# Shaping a nanobody against a Streptomyces siderophore-interacting protein

The target was a siderophore-interacting protein C-terminal domain-containing protein from Streptomyces, possibly just one domain of it, and the binder was a nanobody.

Target sequence: MLLLGPAVADNRAIRFRPPEDTDLVLLWADETALPATAAVLETLPAGTPARVWLEVPHPGDVQDLATGADAEITWFVKDARDQGSPMALDSIRAAELPPAERPYVWIAGEAGCVRRLRRHFVGERGIDRGRVTFVGYWRHGLTEEQLREQG

Starting nanobody: QVQLVESGGGLVQAGGSLRLSCAASGRTFSDYPMAWFRQAPGKEREFVAAVNRRGSAKYADSVKGRFTISRDNAKNTVFLQMNSLKPEDTAVYYCAALETVTRGRYSIVYQYWGQGTQVTVSS

The two are predicted to dock like this:
């Protein structure tokens, strides 16, 4: 159980700041950002339209996350042989989103997945860069500088 | 236990054709999307083609017009017809499936992968 860690208690690391005019919240996270995502969902105003995609390595990681938001939550359970999440990305790319003029996107997890999802929302769906927040939880062995050099 | 098993790979000369098959066992995937991915040595796994439950197909730009994905739901099998093969098509080809289960207030998507089949295109 990894709940209630410092990331949940430290909103500066979360950086969830939707503009006041936001009409749709789009969230993606992997298991490393699950506590932060739970905190975000608890803070959303009642009835907020939301789409939530969560990637976890085990079926036992699936949880009933508390929220007053009008959220559709989809959990992707990885196959043990999966060397990434290309089918999850393809599912998000194909997703039919409710109509919205001012969506806000928050994506958090492994840096490579975060970069690909940011490229999708900004480049393919045309969401304004100022409405996309990403939080990279670096994997062991890579520095923040090394990640920036590639991205 | 779900198992996806690819077959039909091999060595072929450039310009040639191959037909890959992926048979699912342990569960029927007729209602779920199926896809082909490939991975060349030293590269990330990349999307090739997908087919939804109704038979509608989507292709990567690099294979459009040369590859055709199809499914035979009675045999629980998906196919990839590969024509006009090029050396850059050389890779291990993986079959994949998504199984979606609705559970109360949320959906759970299980991702399944086959073991892969080698395709080698010689010049």
């Amino acid at each position: 159980m990894l709940l209630l860690g410092p990331a949940v208690a430290d909103n500066r690391a979360i950086r969830f700041r939707p503009p006041e005019d936001t009409d749709l919240v789009l969230l993606w996270a992997d298991e490393t950002a699950l506590p932060a995502t739970a905190a975000v969902l608890e803070t959303l105003p009642a009835g907020t339209p939301a789409r939530v995609w969560l990637e976890v390595p085990h079926p036992g990681d699936v949880q009933d996350l508390a929220t007053g938001a009008d959220a559709e939550i989809t959990w992707f359970v990885k196959d043990a042989r999966d060397q990434g999440s290309p089918m999850a990305l393809d599912s998000i790319r194909a997703a039919e989103l409710p109509p919205a003029e001012r969506p806000y996107v928050w994506i958090a997890g492994e840096a490579g997945c975060v970069r690909r999802l940011r490229r999708h929302f900004v480049g393919e769906r045309g969401i304004d860069r100022g409405r996309v927040t990403f939080v990279g939880y670096w994997r062991h062995g890579l520095t923040e500088e090394q990640l920036r050099e590639q991205g | 236990q779900v198992q996806l098993v690819e077959s039909g790979g091999g060595l072929v000369q450039a310009g040639g054709s191959l037909r890959l098959s992926c048979a699912a066992s342990g569960r029927t995937f007729s209602d779920y999307p199926m896809a082909w991915f490939r991975q060349a040595p030293g590269k990330e796994r990349e999307f090739v083609a997908a087919v939804n439950r109704r038979g509608s197909a989507k292709y990567a730009d690099s294979v459009k017009g040369r590859f055709t994905i199809s499914r035979d739901n009675a045999k629980n099998t998906v196919f990839l017809q590969m024509n006009s093969l090029k050396p850059e098509d050389t890779a291990v080809y993986y079959c994949a499936a998504l199984e979606t289960v609705t559970r109360g207030r949320y959906s759970i998507v299980y991702q399944y992968w086959g073991q892969g089949t080698q395709v080698t295109v010689s010049s």

All structures and binding changes here were computed, not measured. Numbering runs sequentially along each chain, without an antibody scheme.

The starting CDR3 lay along a target strand, with S107 and V109 pairing backbone to backbone with target I73, W75 and V77. Binder Y106, I108 and Y110 covered the adjoining hydrophobic surface. Framework F37 and W113 rested against helical target residues P86 and M87, and framework E44 formed a salt bridge with target R116. Each round modified the best design so far, the baseline.

## Round 1: L98M+Q111G

L98M+Q111G came out ahead in the prediction and became the baseline. Methionine kept the leucine's contact with target M87, while glycine gave up the glutamine's packing there. Binder K58 also gained a salt bridge to target D90. Removing a side chain may have eased crowding, but neither swap was tested alone.

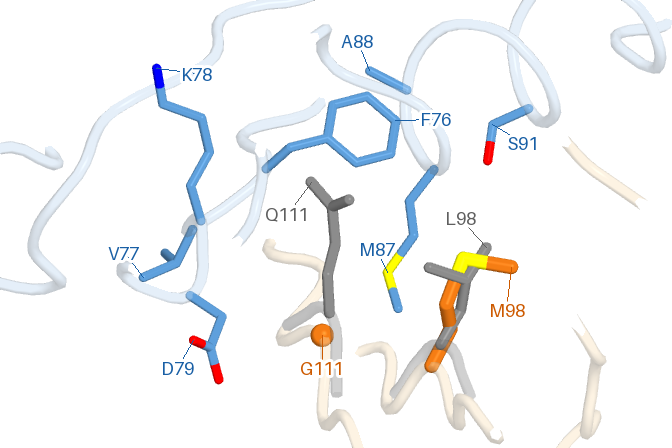
L98M+Q111G, with old side chains in gray, new ones in orange and target residues, including V77 and M87, in blue. Here and below, any dashes link polar atoms that lie close in one sampled model; the description keeps to bonds found in a majority of the models.

## Round 2: Y106G+G111R

Y106G+G111R was predicted to impair binding and was dropped. The tyrosine had hydrogen-bonded to target D64 and covered target I73 and W75; glycine only grazed I73. Arginine reached target D82, but binder F37 and W113 lost their hold on target P86. New salt bridges apparently could not repay the lost packing.

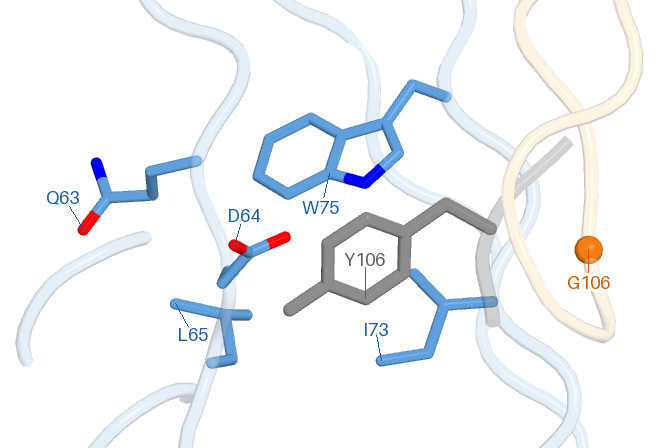
Y106G beside target D64, I73 and W75.

## Round 3: I108L

I108L was computed to be unfavorable, so isoleucine stayed. Leucine still met target W75 but traded target V62 for V77. Since the two side chains are the same size, shape probably mattered.

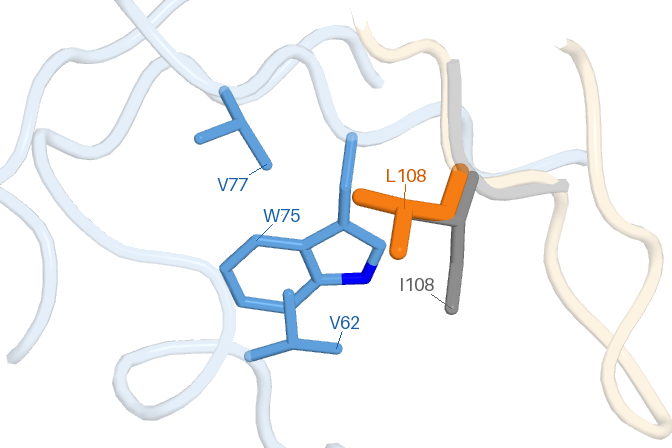
I108L among target V62, W75 and V77.

## Round 4: A96M+S107D

A96M+S107D fell behind the baseline in the prediction. Methionine reached target M87, which alanine had scarcely touched, while binder W113 lost that contact, suggesting competition for space. Aspartate preserved the backbone bonds to target I73 and W75, though it generally suits strands poorly. Either swap could have been responsible.

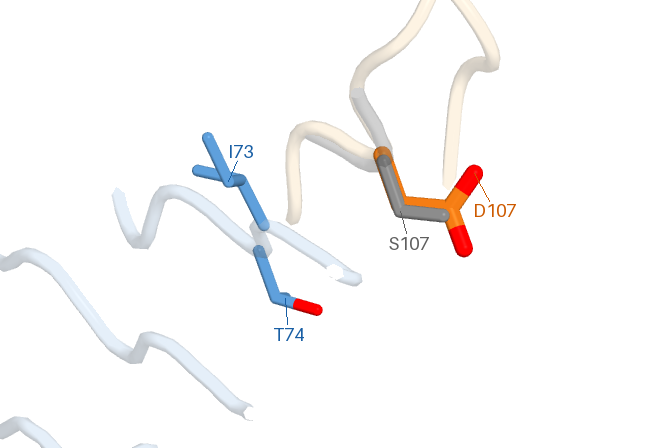
S107D next to target I73 and T74.

## Round 5: S107F+I108M

S107F+I108M was far inferior by the score and was discarded. Phenylalanine added packing against target E72 and T74, and methionine retained target V62 and W75. Binder Y110 lost touch with target P59, but the contacts hardly explained so large a penalty.

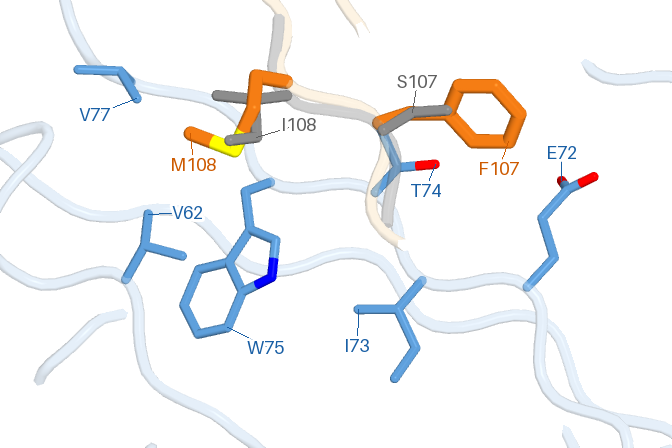
S107F+I108M with target V62, E72, T74 and W75.

## Round 6: S107T+V109I

S107T+V109I was predicted to improve binding, and both swaps were carried forward. Each added a single carbon and reached target T74 while preserving the backbone pairing, and isoleucine also kept target F76. Binder W113 gained contacts with target D79, R81 and D82, although binder K58 lost its salt bridge. These beta-branched residues plausibly filled spare room while supporting an extended strand.

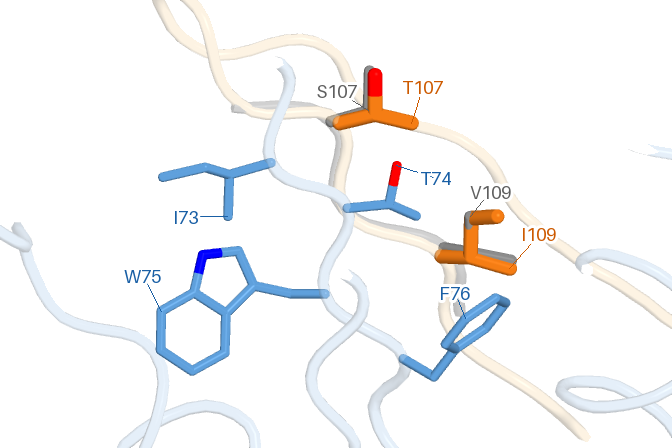
S107T+V109I along target I73, T74, W75 and F76.

## Round 7: T107V

T107V was predicted to be harmful, and threonine remained. Valine made the same backbone bonds and still leaned on target T74, so the contacts offered no explanation. With shape nearly unchanged, the result suggested that threonine's hydroxyl suited this spot better than a methyl.

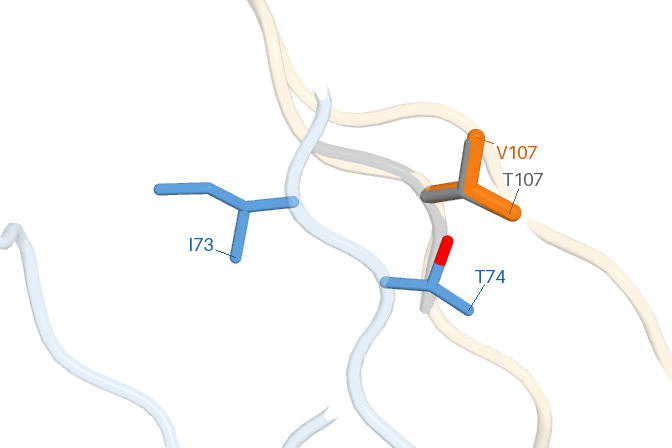
T107V opposite target I73 and T74.

## Round 8: I109V+Y112E

I109V+Y112E came out far behind the baseline in the prediction. Valine no longer reached target T74. Glutamate put a negative charge near target D79, which the tyrosine had only brushed, and binder W113 lost its hydrogen bond to target D82. Lost packing and charge repulsion may both have contributed.

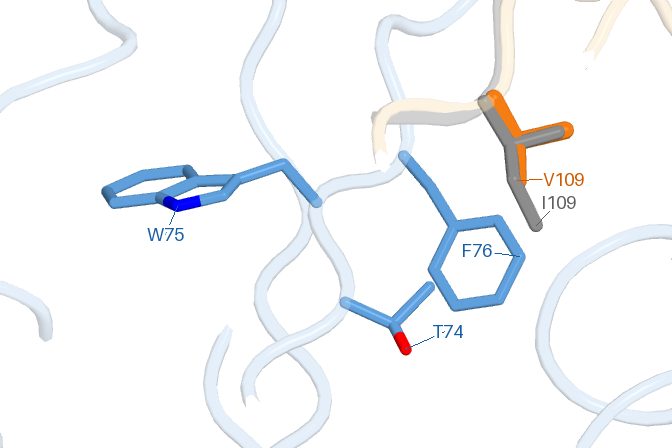
I109V against target T74, W75 and F76.

## Round 9: T107S+I108A

T107S+I108A was computed to be strongly unfavorable and was not kept. Serine held the backbone bonds but lost target T74, while alanine retained target V62 but lost W75. Backbone pairing seemed to need support from the side chains around it.

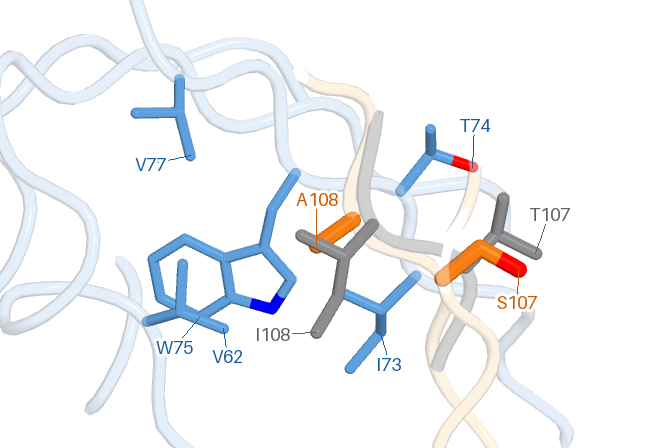
T107S+I108A near target V62, T74 and W75.

## Round 10: P33S

P33S was superior by the score and joined the baseline. Neither residue at this CDR1 position made a lasting target contact, although binder E44 gained a salt bridge to target R119. Releasing proline's backbone constraint may have let the nanobody settle differently, but the contacts showed no direct cause.

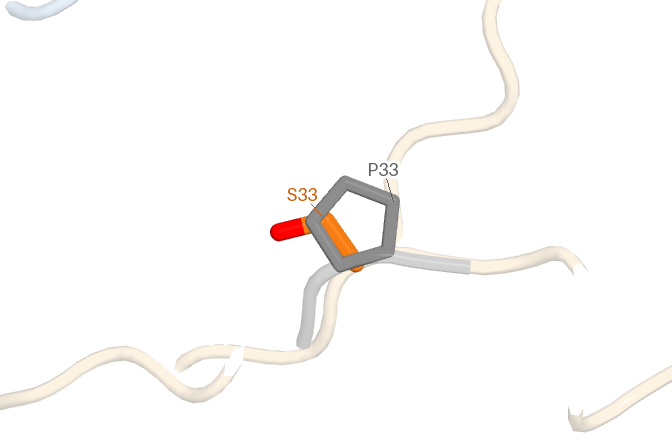
P33S, with no target residue close enough to draw.

## Round 11: Y106I+I108H

Y106I+I108H was predicted to impair binding severely, so the baseline stood. Isoleucine lost the tyrosine's hydrogen bonds to the backbone of target Q63 and L65, along with its packing. Histidine left the hydrophobic patch at target V62 and W75 and made the backbone bonds previously made by binder T107. The strand had apparently slipped out of register.

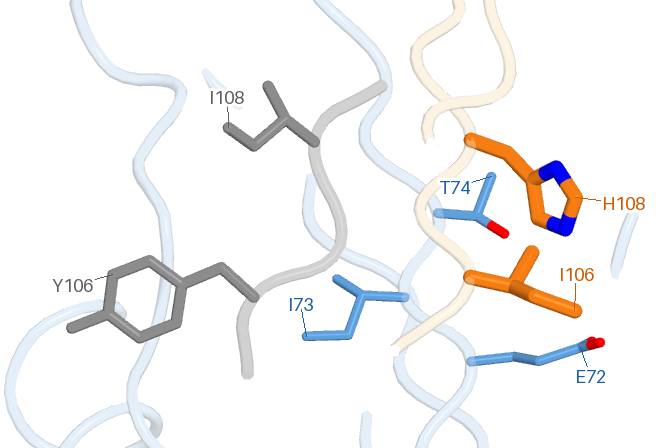
Y106I+I108H by target E72, I73 and T74, with the old binder overlaid on the new pose.

## Round 12: I108V+G111S

I108V+G111S was inferior by the score and was set aside. Valine still touched target V62 and W75. Serine kept glycine's backbone bond to target V77, added another hydrogen bond there and met target M87. These gains may have been outweighed by thinner packing at 108 or the loss of binder R103's salt bridge to target D64.

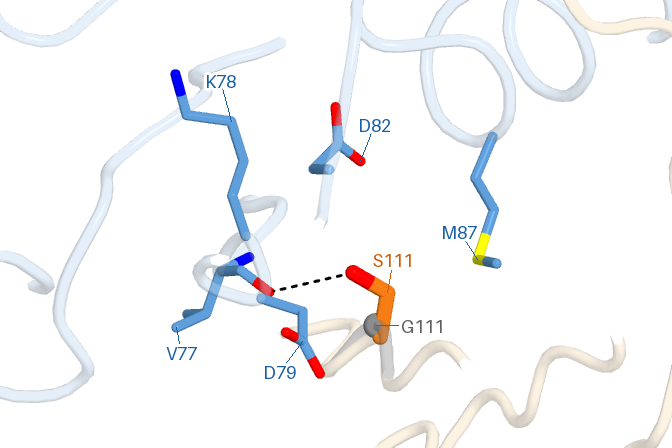
G111S amid target V77, D79 and M87.

## Round 13: A96V+Y106E

A96V+Y106E was predicted to be harmless but no improvement, leaving the baseline unchanged. Valine, like alanine, only skimmed target M87. Glutamate gave up most of the tyrosine's contacts but lay against target W75 and hydrogen-bonded to it. An aromatic ring at 106 therefore seemed dispensable, perhaps provided target W75 stayed engaged.

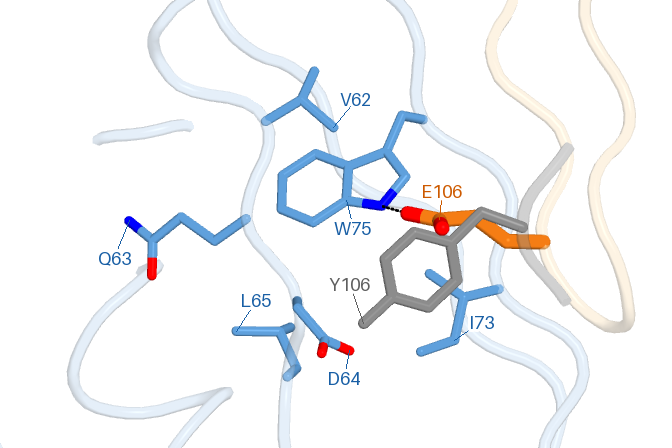
Y106E facing target Q63, D64, L65 and W75.

## Round 14: I109V+G111D

The prediction put I109V+G111D far behind the baseline. Valine again lost target T74. Aspartate gained a hydrogen bond to target S85, but binder W113 lost its backbone bonds to target D79 and R81. As in round 8, the shorter side chain arrived with an acid near an acidic target loop, so their costs could not be separated.

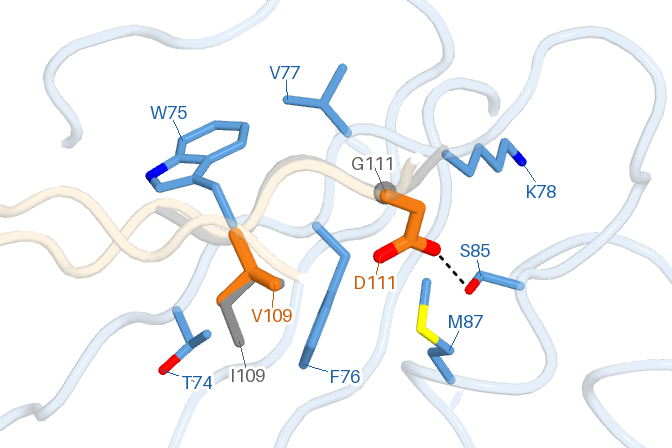
I109V+G111D alongside target T74, F76, S85 and M87.

## Round 15: Y110W

Y110W was predicted to be very harmful, and tyrosine stayed. Both rings rested on target P59 and V77, but binder G111 lost its backbone bond to target V77, and binder W113 its hydrogen bond to target D82. The larger ring probably displaced the following stretch of chain.

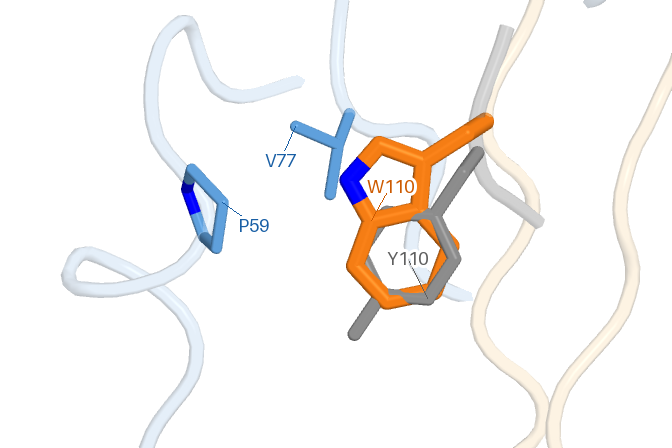
Y110W with target P59 and V77.

## Round 16: R103Q+T107D

R103Q+T107D was computed to be highly unfavorable and was dropped. Glutamine lost arginine's salt bridge to target D64, and aspartate kept the strand pairing but lost target T74. Both swaps also made CDR3 more negative, which probably suited this acidic region poorly.

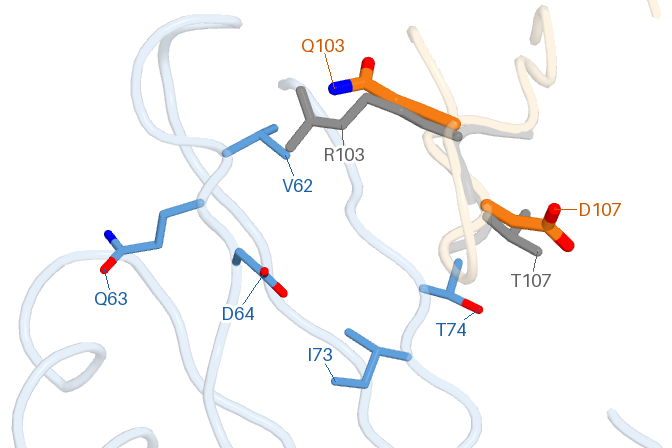
R103Q+T107D near target D64, I73 and T74.

## Round 17: A96V+Y112V

A96V+Y112V came out about level in the prediction and was not adopted. Before and after, position 96 only grazed target M87 and position 112 only grazed target D79, suggesting that both were peripheral.

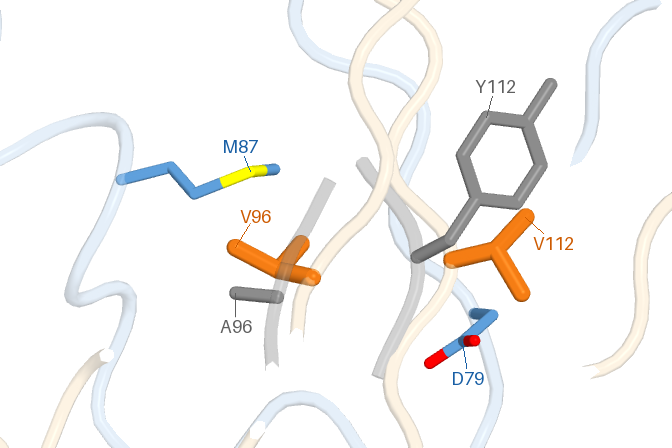
A96V+Y112V beside target D79 and M87.

## The resulting design

The best design was the round 10 baseline, carrying P33S+L98M+S107T+V109I+Q111G. It came out far ahead of the start in the prediction, with a confidently modelled interface.

Final nanobody: QVQLVESGGGLVQAGGSLRLSCAASGRTFSDYSMAWFRQAPGKEREFVAAVNRRGSAKYADSVKGRFTISRDNAKNTVFLQMNSLKPEDTAVYYCAAMETVTRGRYTIIYGYWGQGTQVTVSS

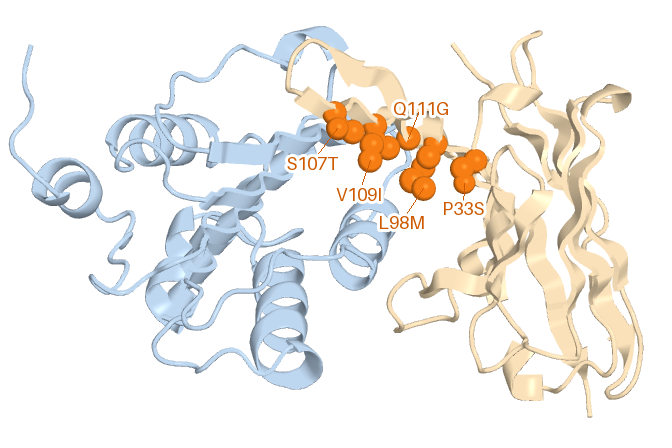
The whole final complex, with the target pale blue, the binder pale orange and side chains that differ from the start as orange spheres.

## What this target wants

The predictions favored a CDR3 whose backbone at 107, 109 and 111 paired with target I73, W75 and V77, supported by closely fitting side chains. Binder T107 and I109 packed against target T74, binder I108 against target V62 and W75, and binder Y110 against target P59 and V77. Single swaps supported threonine over valine at 107, isoleucine over leucine at 108, tyrosine over tryptophan at 110 and, away from the interface, serine over proline at 33. Binder M98, I109 and G111 were supported only in combinations.

Around that strand, the favored design covered target M87 with hydrophobic F37, M98 and W113, and engaged target W75 through position 106. It also matched charges, binder R103 with target D64 and binder E44 with target R116 and R119.

The predictions went against designs that enlarged or trimmed the strand's side chains, shifted its register, or placed acids at 107, 111 or 112, though those acids always came with another swap. Extra contacts were generally a poor trade when they disturbed the existing fit.